Scientist: The target is a bacterial phosphoribosyl-ATP diphosphatase: MSQIFKELEQMIAERQKQNEPRFYTCRLLTEGTLVERKVNEEAYELIEAAFKGQRGDILYEATDLIFHFLVLLRKYGISLEEIEKELRKRRKDHENR

The starting minibinder is: MKRMTKEEMQAIIEAILRKSPGNSTARLFRRKLEEHADDLDDPAVNLNMQLLLAIAVASFLSQ

In silico complex, binder last:
């Protein structure tokens, strides 16, 4: 797993521990359906960028979607390590026929 | 990665837009910076915004 994604995950976890509403990340983690709505919105923006075929915009929207996706995972107690293990397991099961 | 201020981010994006006002990725970033101008003291937001700015810079340099 990339160092930058793990760094983001750790910063998000630290914000969750602080639980200070002045931090946007804390509001995403605690306010109703805010992070779920942001993930949906950013996914739409990514799809729009994809239809336009603008590579920089696709990378931009994908990056912002990943940020909000990581916050959503944290809200529900799911880590990137857990995701990585699941993917490795699925790959290994496929390779074993 | 060191935190960046709003002013530092804004100076970079405005310099890009002066030379390439039609760059869509830079326009996306300027809008996002306006939206989160008061959120940059959040280290996770600050890092994400720095990554988004780097993408806008790369877009500008590649045109």
């Amino acid at each position: 797993m990339s160092q930058i994604f793990k760094e983001l995950e750790q910063m998000i976890a630290e914000r969750q521990k602080q639980n200070e509403p002045r931090f946007y990340t804390c509001r995403l983690l605690t306010e109703g359906t805010l992070v779920e709505r942001k993930v949906n919105e950013e996914a739409y923006e990514l799809i729009e960028a994809a239809f336009k075929g603008q590579r920089g915009d696709i990378l931009y929207e994908a990056t912002d979607l990943i940020f909000h996706f990581l916050v959503l995972l944290r809200k529900y107690g799911i880590s990137l390590e857990e995701i990585e293990k699941e993917l490795r397991k699925r790959r290994k099961d496929h390779e074993n026929r | 990665m060191k935190r960046m201020t709003k002013e530092e981010m804004q100076a970079i994006i405005e310099a890009i837009l002066r030379k390439s006002p039609g760059n869509s990725t830079a326009r996306l970033f300027r809008r996002k910076l306006e939206e989160h101008a008061d959120d940059l003291d959040d280290p996770a937001v600050n890092l994400n915004m720095q990554l988004l700015l780097a993408i806008a810079v790369a877009s500008f340099l590649s045109q």

All structures and binding outcomes here are predictions, with no measurements behind them.

The first trial swaps the binder's asparagine 48 to histidine. What happens?

Colleague: Asn48, in helix 3, hydrogen-bonds to the target's Asp64 and rests against Phe67. Predicted binding is about the same after the swap, so the starting design remains the current lead. Histidine keeps both interactions and adds packing against the target's Thr63 and Asp64, without evident benefit.

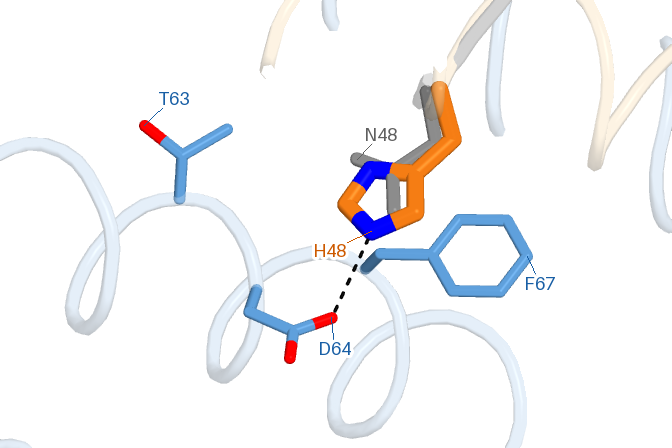
Asparagine 48 to histidine, with the old side chain gray, the new one orange, and the target's Thr63, Asp64 and Phe67 blue. Dashes in these pictures mark polar contacts in a single prediction; only those that persist from model to model count as bonds in the text.

Scientist: What about lysine 32 to alanine, in the binder's helix 2?

Colleague: Lys32 forms salt bridges with the target's Glu42 and Asp64, but also sits near its positive Lys38. The swap is predicted to be harmless, though no improvement, and is not kept. Alanine only grazes the target's Tyr60. Perhaps the lost attraction and the relieved repulsion roughly cancel.

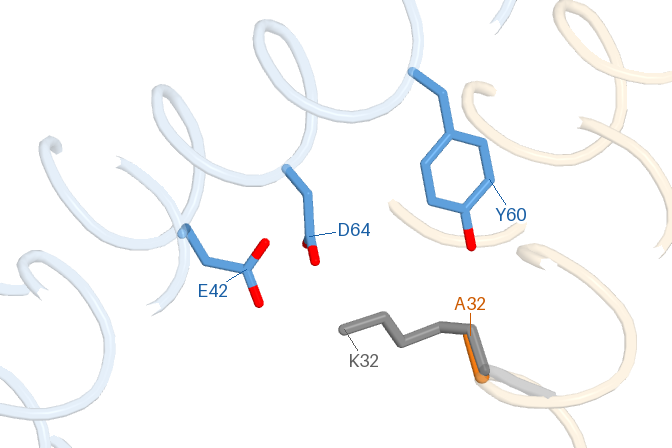
Lysine 32 to alanine, with the target's Glu42, Tyr60 and Asp64.

Scientist: And aspartate 39 to leucine?

Colleague: Asp39, in the binder's loop between helices 2 and 3, lies against the target's Tyr24 and pairs with Arg27. Leucine comes out far behind in the prediction. The variant has no reliable placement, so its contacts are unknown, but losing the charge pair is a plausible cause.

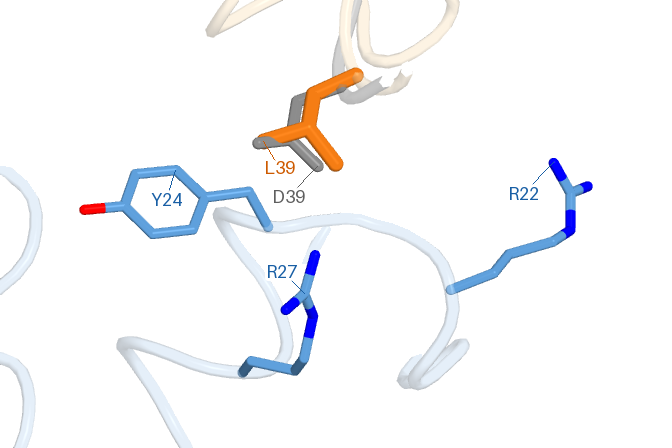
Aspartate 39 to leucine, with the target's Arg22, Tyr24 and Arg27.

Scientist: How does phenylalanine 29 to isoleucine fare?

Colleague: Phe29, in the binder's helix 2, leans on the target's Tyr60. The calculation strongly disfavors the swap and yields no trustworthy arrangement of the complex. Isoleucine is also hydrophobic, but its shorter, branched shape may not replace a broad ring against tyrosine.

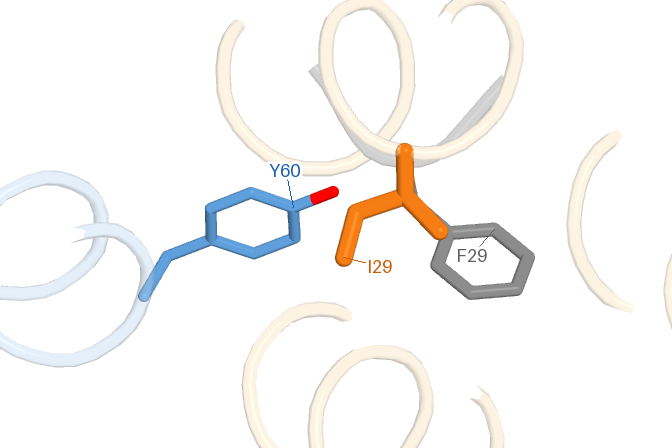
Phenylalanine 29 to isoleucine, overlaid on the earlier design's pose beside the target's Tyr60.

Scientist: What does glutamate 35 to tyrosine do in that same helix?

Colleague: Glu35 makes a salt bridge with the target's Lys38. With tyrosine, predicted binding is weaker. The bridge is gone and the ring merely brushes the target's Tyr24, which probably offers too little in exchange.

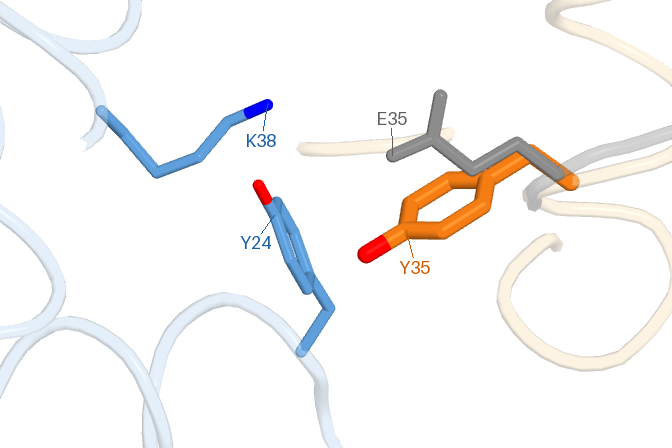
Glutamate 35 to tyrosine, with the target's Tyr24 and Lys38.

Scientist: Back in the binder's loop, what about aspartate 39 to methionine?

Colleague: This again replaces the partner of the target's Tyr24 and Arg27. The variant is much less likely to bind, by the model, and its position is uncertain. Methionine is more flexible than leucine, but flexibility presumably cannot stand in for charge.

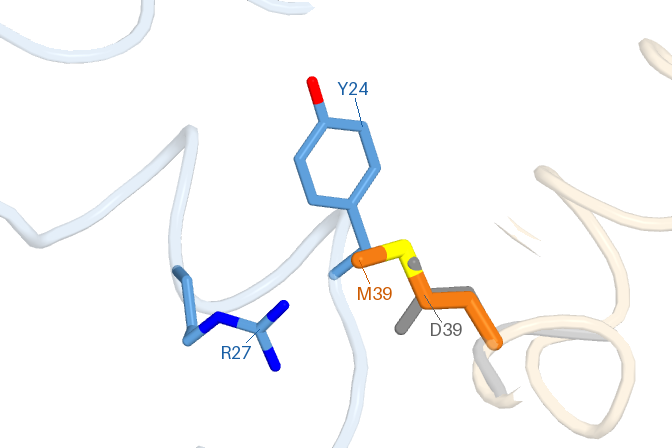
Aspartate 39 to methionine, with the target's Tyr24 and Arg27.

Scientist: And a small side chain facing those two target residues, aspartate 39 to alanine?

Colleague: That is predicted to be very harmful, with no dependable binding arrangement. Since alanine is small, excess bulk alone is unlikely to explain the results at this position.

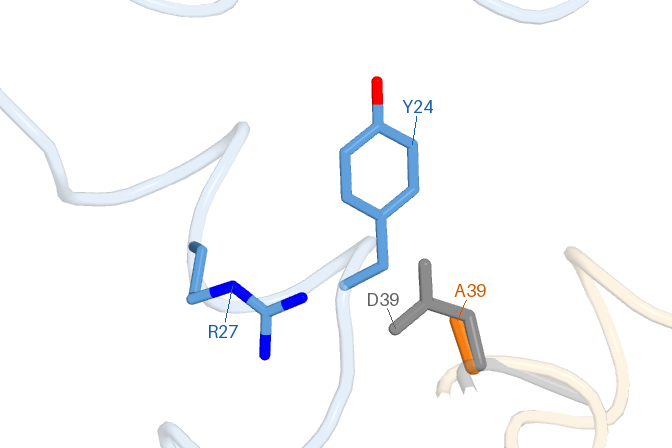
Aspartate 39 to alanine, beside the target's Tyr24 and Arg27.

Scientist: Aspartate 39 to glutamate keeps the charge that pairs with the target's Arg27. How does it compare?

Colleague: It falls far behind the current lead in the prediction, and the model cannot place it with confidence. Negative charge is apparently not enough. Glutamate is longer by one methylene group, so the loop may need aspartate's particular reach or shape.

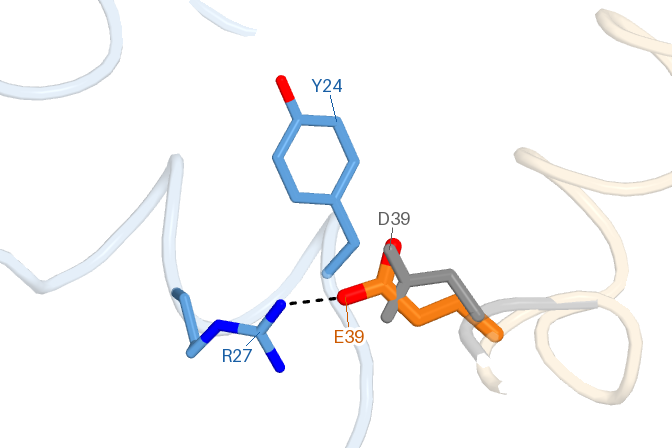
Aspartate 39 to glutamate, with the target's Tyr24 and Arg27.

Scientist: What happens with proline 43 to serine?

Colleague: Pro43 begins the binder's helix 3 and sits against the target's Arg15. Serine is disfavored by the calculation. It makes only glancing contact with the target's Met11 and Arg15, although the binder's Asp42 gains a salt bridge to that arginine. Proline's packing and rigidity may be worth more than the new bridge.

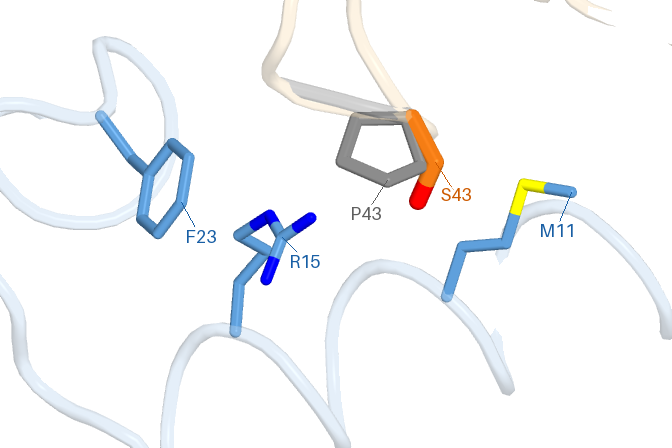
Proline 43 to serine, with the target's Met11, Arg15 and Phe23.

Scientist: And aspartate 41 to tryptophan?

Colleague: Asp41, in the binder's loop, forms a salt bridge with the target's Arg22 and touches Phe23. Predicted binding is much weaker, and no convincing complex emerges. The lost charge or the large ring could be responsible; this trial cannot separate them.

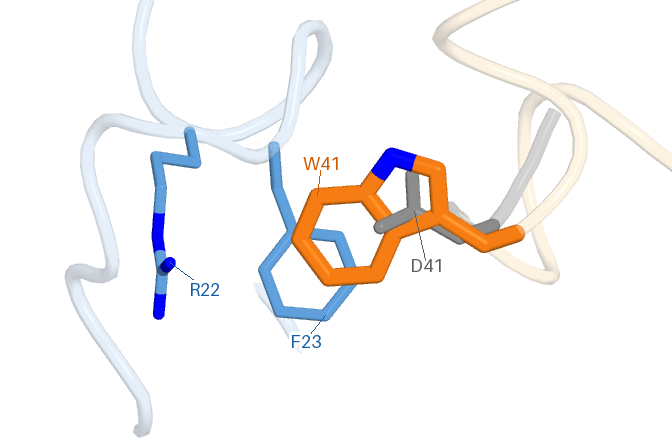
Aspartate 41 to tryptophan, with the target's Arg22 and Phe23.

Scientist: What about aspartate 39 to glutamine, at the contact with the target's Tyr24 and Arg27?

Colleague: The calculation heavily disfavors it and leaves the binder's placement unresolved. Glutamine can form hydrogen bonds, but it is neutral and longer. Together, the swaps here suggest that both aspartate's charge and its geometry matter.

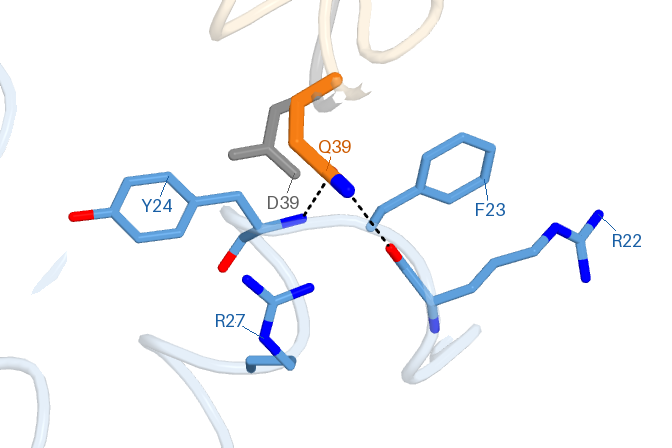
Aspartate 39 to glutamine, with the target's Arg22, Phe23, Tyr24 and Arg27.

Scientist: How does alanine 44 to methionine turn out?

Colleague: Ala44, in the binder's helix 3, nestles against the target's Met11 and Phe67. By the model, methionine makes the design far less likely to bind. There are no reliable new contacts to inspect, but the space may simply be too tight for a long side chain.

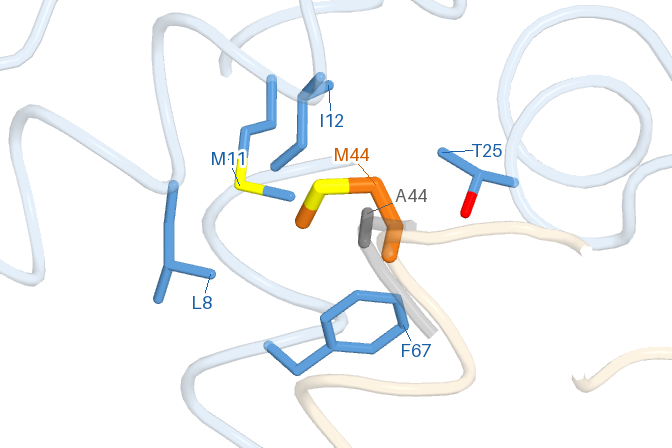
Alanine 44 to methionine, with the target's Leu8, Met11, Ile12, Thr25 and Phe67.

Scientist: And leucine 28 to phenylalanine, in the binder's helix 2?

Colleague: Leu28 lies against the target's Asp57 and Tyr60, and its backbone hydrogen-bonds to that tyrosine. Phenylalanine comes out behind in the prediction. It makes the same contacts, so they do not explain the decline.

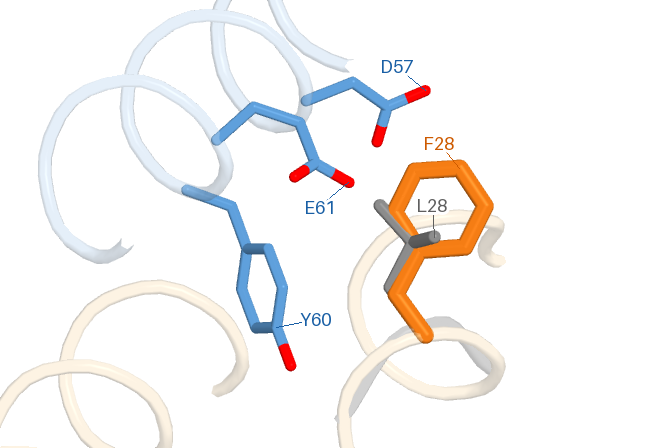
Leucine 28 to phenylalanine, with the target's Asp57, Tyr60 and Glu61.

Scientist: At that same contact with the target's Asp57 and Tyr60, what does leucine 28 to lysine do?

Colleague: Predicted binding is stronger, and this becomes the current lead. Lysine preserves the packing and backbone hydrogen bond while adding a salt bridge to the target's Glu61. Its hydrocarbon stem probably does leucine's job, while its positive tip suits the acidic surroundings.

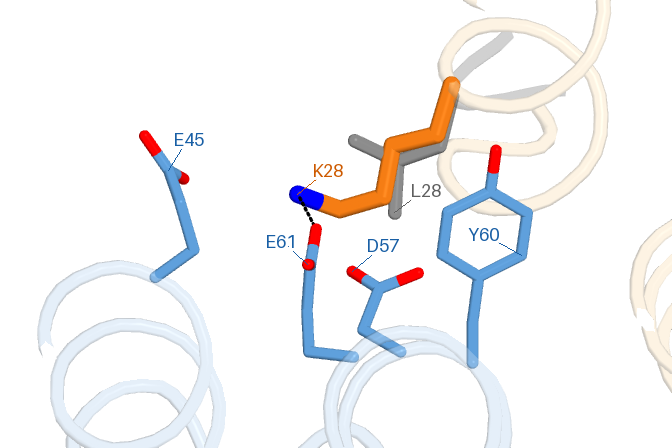
Leucine 28 to lysine, with the target's Glu45, Asp57, Tyr60 and Glu61.

Scientist: With Lys28 now in the binder, what about asparagine 48 to valine?

Colleague: Asn48 hydrogen-bonds to the target's Asp64 and touches Phe67. The swap is predicted to be very harmful. Valine retains the Phe67 contact but cannot make that bond. Elsewhere, the binder's Thr25 loses its hydrogen bond to the backbone of the target's Asp57, and the binder's Leu51 loses contact with the target's Ile4. A polar link at position 48 may help seat the wider interface.

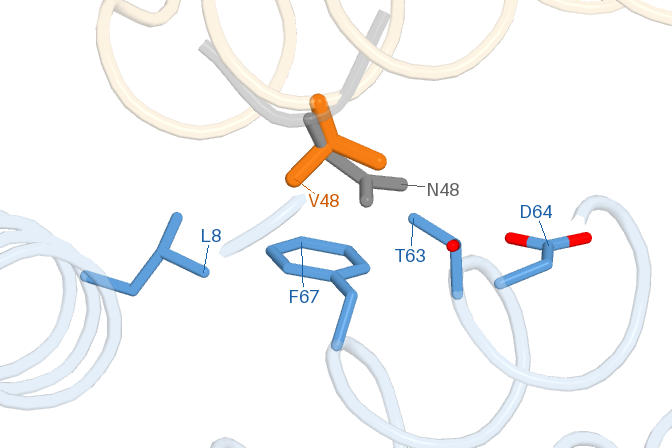
Asparagine 48 to valine, with the target's Leu8, Thr63, Asp64 and Phe67.

Scientist: And asparagine 48 to histidine on the current lead, replacing that same partner of the target's Asp64 and Phe67?

Colleague: This time it is favored by the calculation, and His48 joins Lys28 in the current lead. Histidine keeps the hydrogen bond to the target's Asp64 and fits against Thr63, Asp64 and Phe67. Broader packing may help, but the same contacts brought no gain in the starting design. The benefit seems to depend on the binder's Lys28, for reasons the contacts do not reveal.

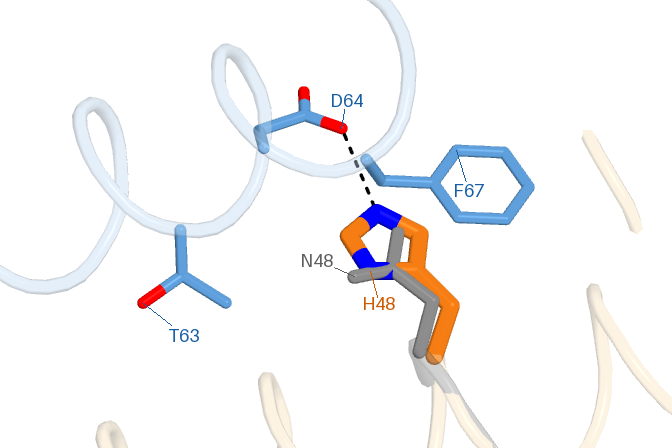
Asparagine 48 to histidine, beside the target's Thr63, Asp64 and Phe67.

Scientist: What follows from lysine 19 to glutamate?

Colleague: Lys19, in the binder's helix 1, has no consistent contact with the target. The prediction is essentially unchanged, and the swap is not carried forward. Glutamate finds no partner either, which probably explains why the charge reversal is tolerated. The binder's Leu47 loses contact with the target's Glu7, at no apparent cost.

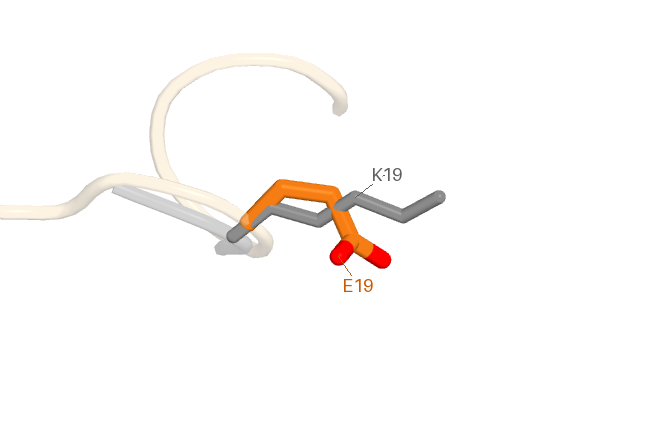
Lysine 19 to glutamate, with no target residue near enough to draw.

Scientist: How about valine 45 to phenylalanine?

Colleague: Val45, in the binder's helix 3, touches the target's Tyr24. Phenylalanine comes out ahead in the prediction and is kept in the current lead. Its ring reaches both Tyr24 and Phe67 of the target, probably filling the space between them better. The binder's Lys32 and Pro43 also gain packing against the target's Tyr60 and Phe23, respectively, while the binder's Asp42 and Leu47 lose theirs against the target's Arg15 and Ile4.

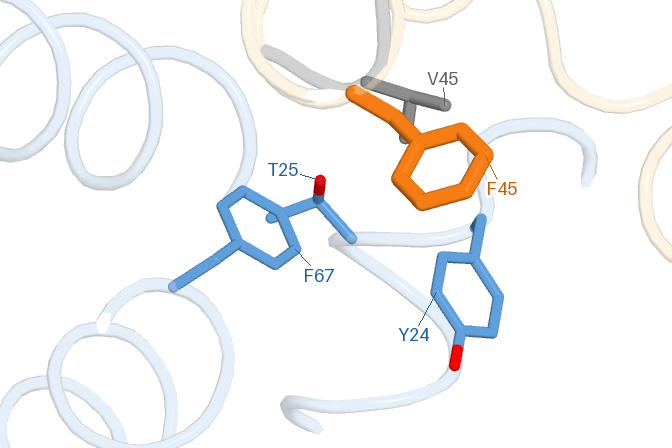
Valine 45 to phenylalanine, with the target's Tyr24, Thr25 and Phe67.

Scientist: And leucine 52 to phenylalanine, further along that helix?

Colleague: The binder's Leu52 fits against the target's Tyr60, Thr63 and Asp64. Predicted binding is far weaker with phenylalanine, and the model settles on no credible complex. The rigid ring may be too large for a site that leucine already fills.

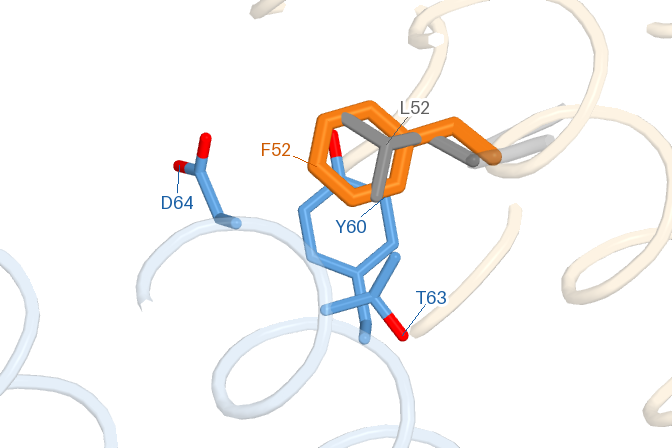
Leucine 52 to phenylalanine, with the target's Tyr60, Thr63 and Asp64.

Scientist: Which design is best overall?

Colleague: The one combining leucine 28 to lysine, valine 45 to phenylalanine and asparagine 48 to histidine. It comes out far ahead of the start in the prediction, with a confidently modelled interface. Its sequence is: MKRMTKEEMQAIIEAILRKSPGNSTARKFRRKLEEHADDLDDPAFNLHMQLLLAIAVASFLSQ

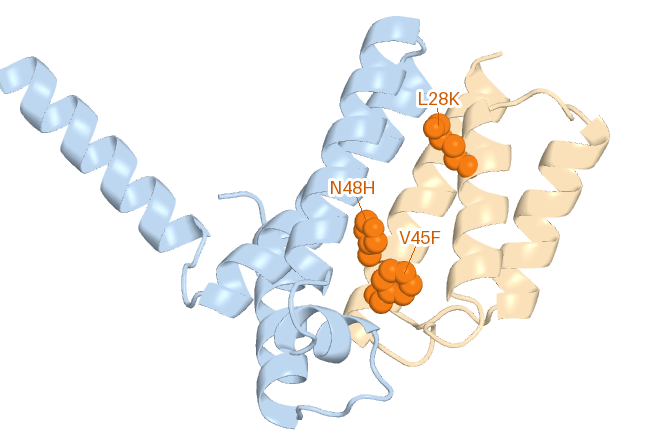
The final complex, with the target pale blue, the binder pale orange and the changed side chains as orange spheres.

Scientist: So what does this target want from a binder?

Colleague: In helix 2, the predictions favor a binder that engages the target's Tyr60 and nearby acids. The binder's Ser24 and Thr25 hydrogen-bond to the target's Asp57, an aromatic ring at 29 meets Tyr60, and lysine at 28 reaches Glu61. In the binder's loop, they favor aspartates at 39 and 41, facing the target's Arg27 and Arg22.

In the binder's helix 3, they favor proline at 43, a small residue at 44, and an aromatic at 45 spanning the target's Tyr24 and Phe67. Binder position 48 does best with histidine, which both packs and hydrogen-bonds to the target's Asp64. The binder's Leu47, Leu51, Leu52 and Ile55 supply hydrophobic packing, though of these only Leu52 is varied.

The predictions argue against replacing the binder's Asp39, even with glutamate, trading its salt-bridging acids for rings, removing the ring at 29 or the hydrogen bond at 48, and adding bulk at 44 or 52. The larger side chains they favor all keep the old residue's contacts while reaching an additional partner.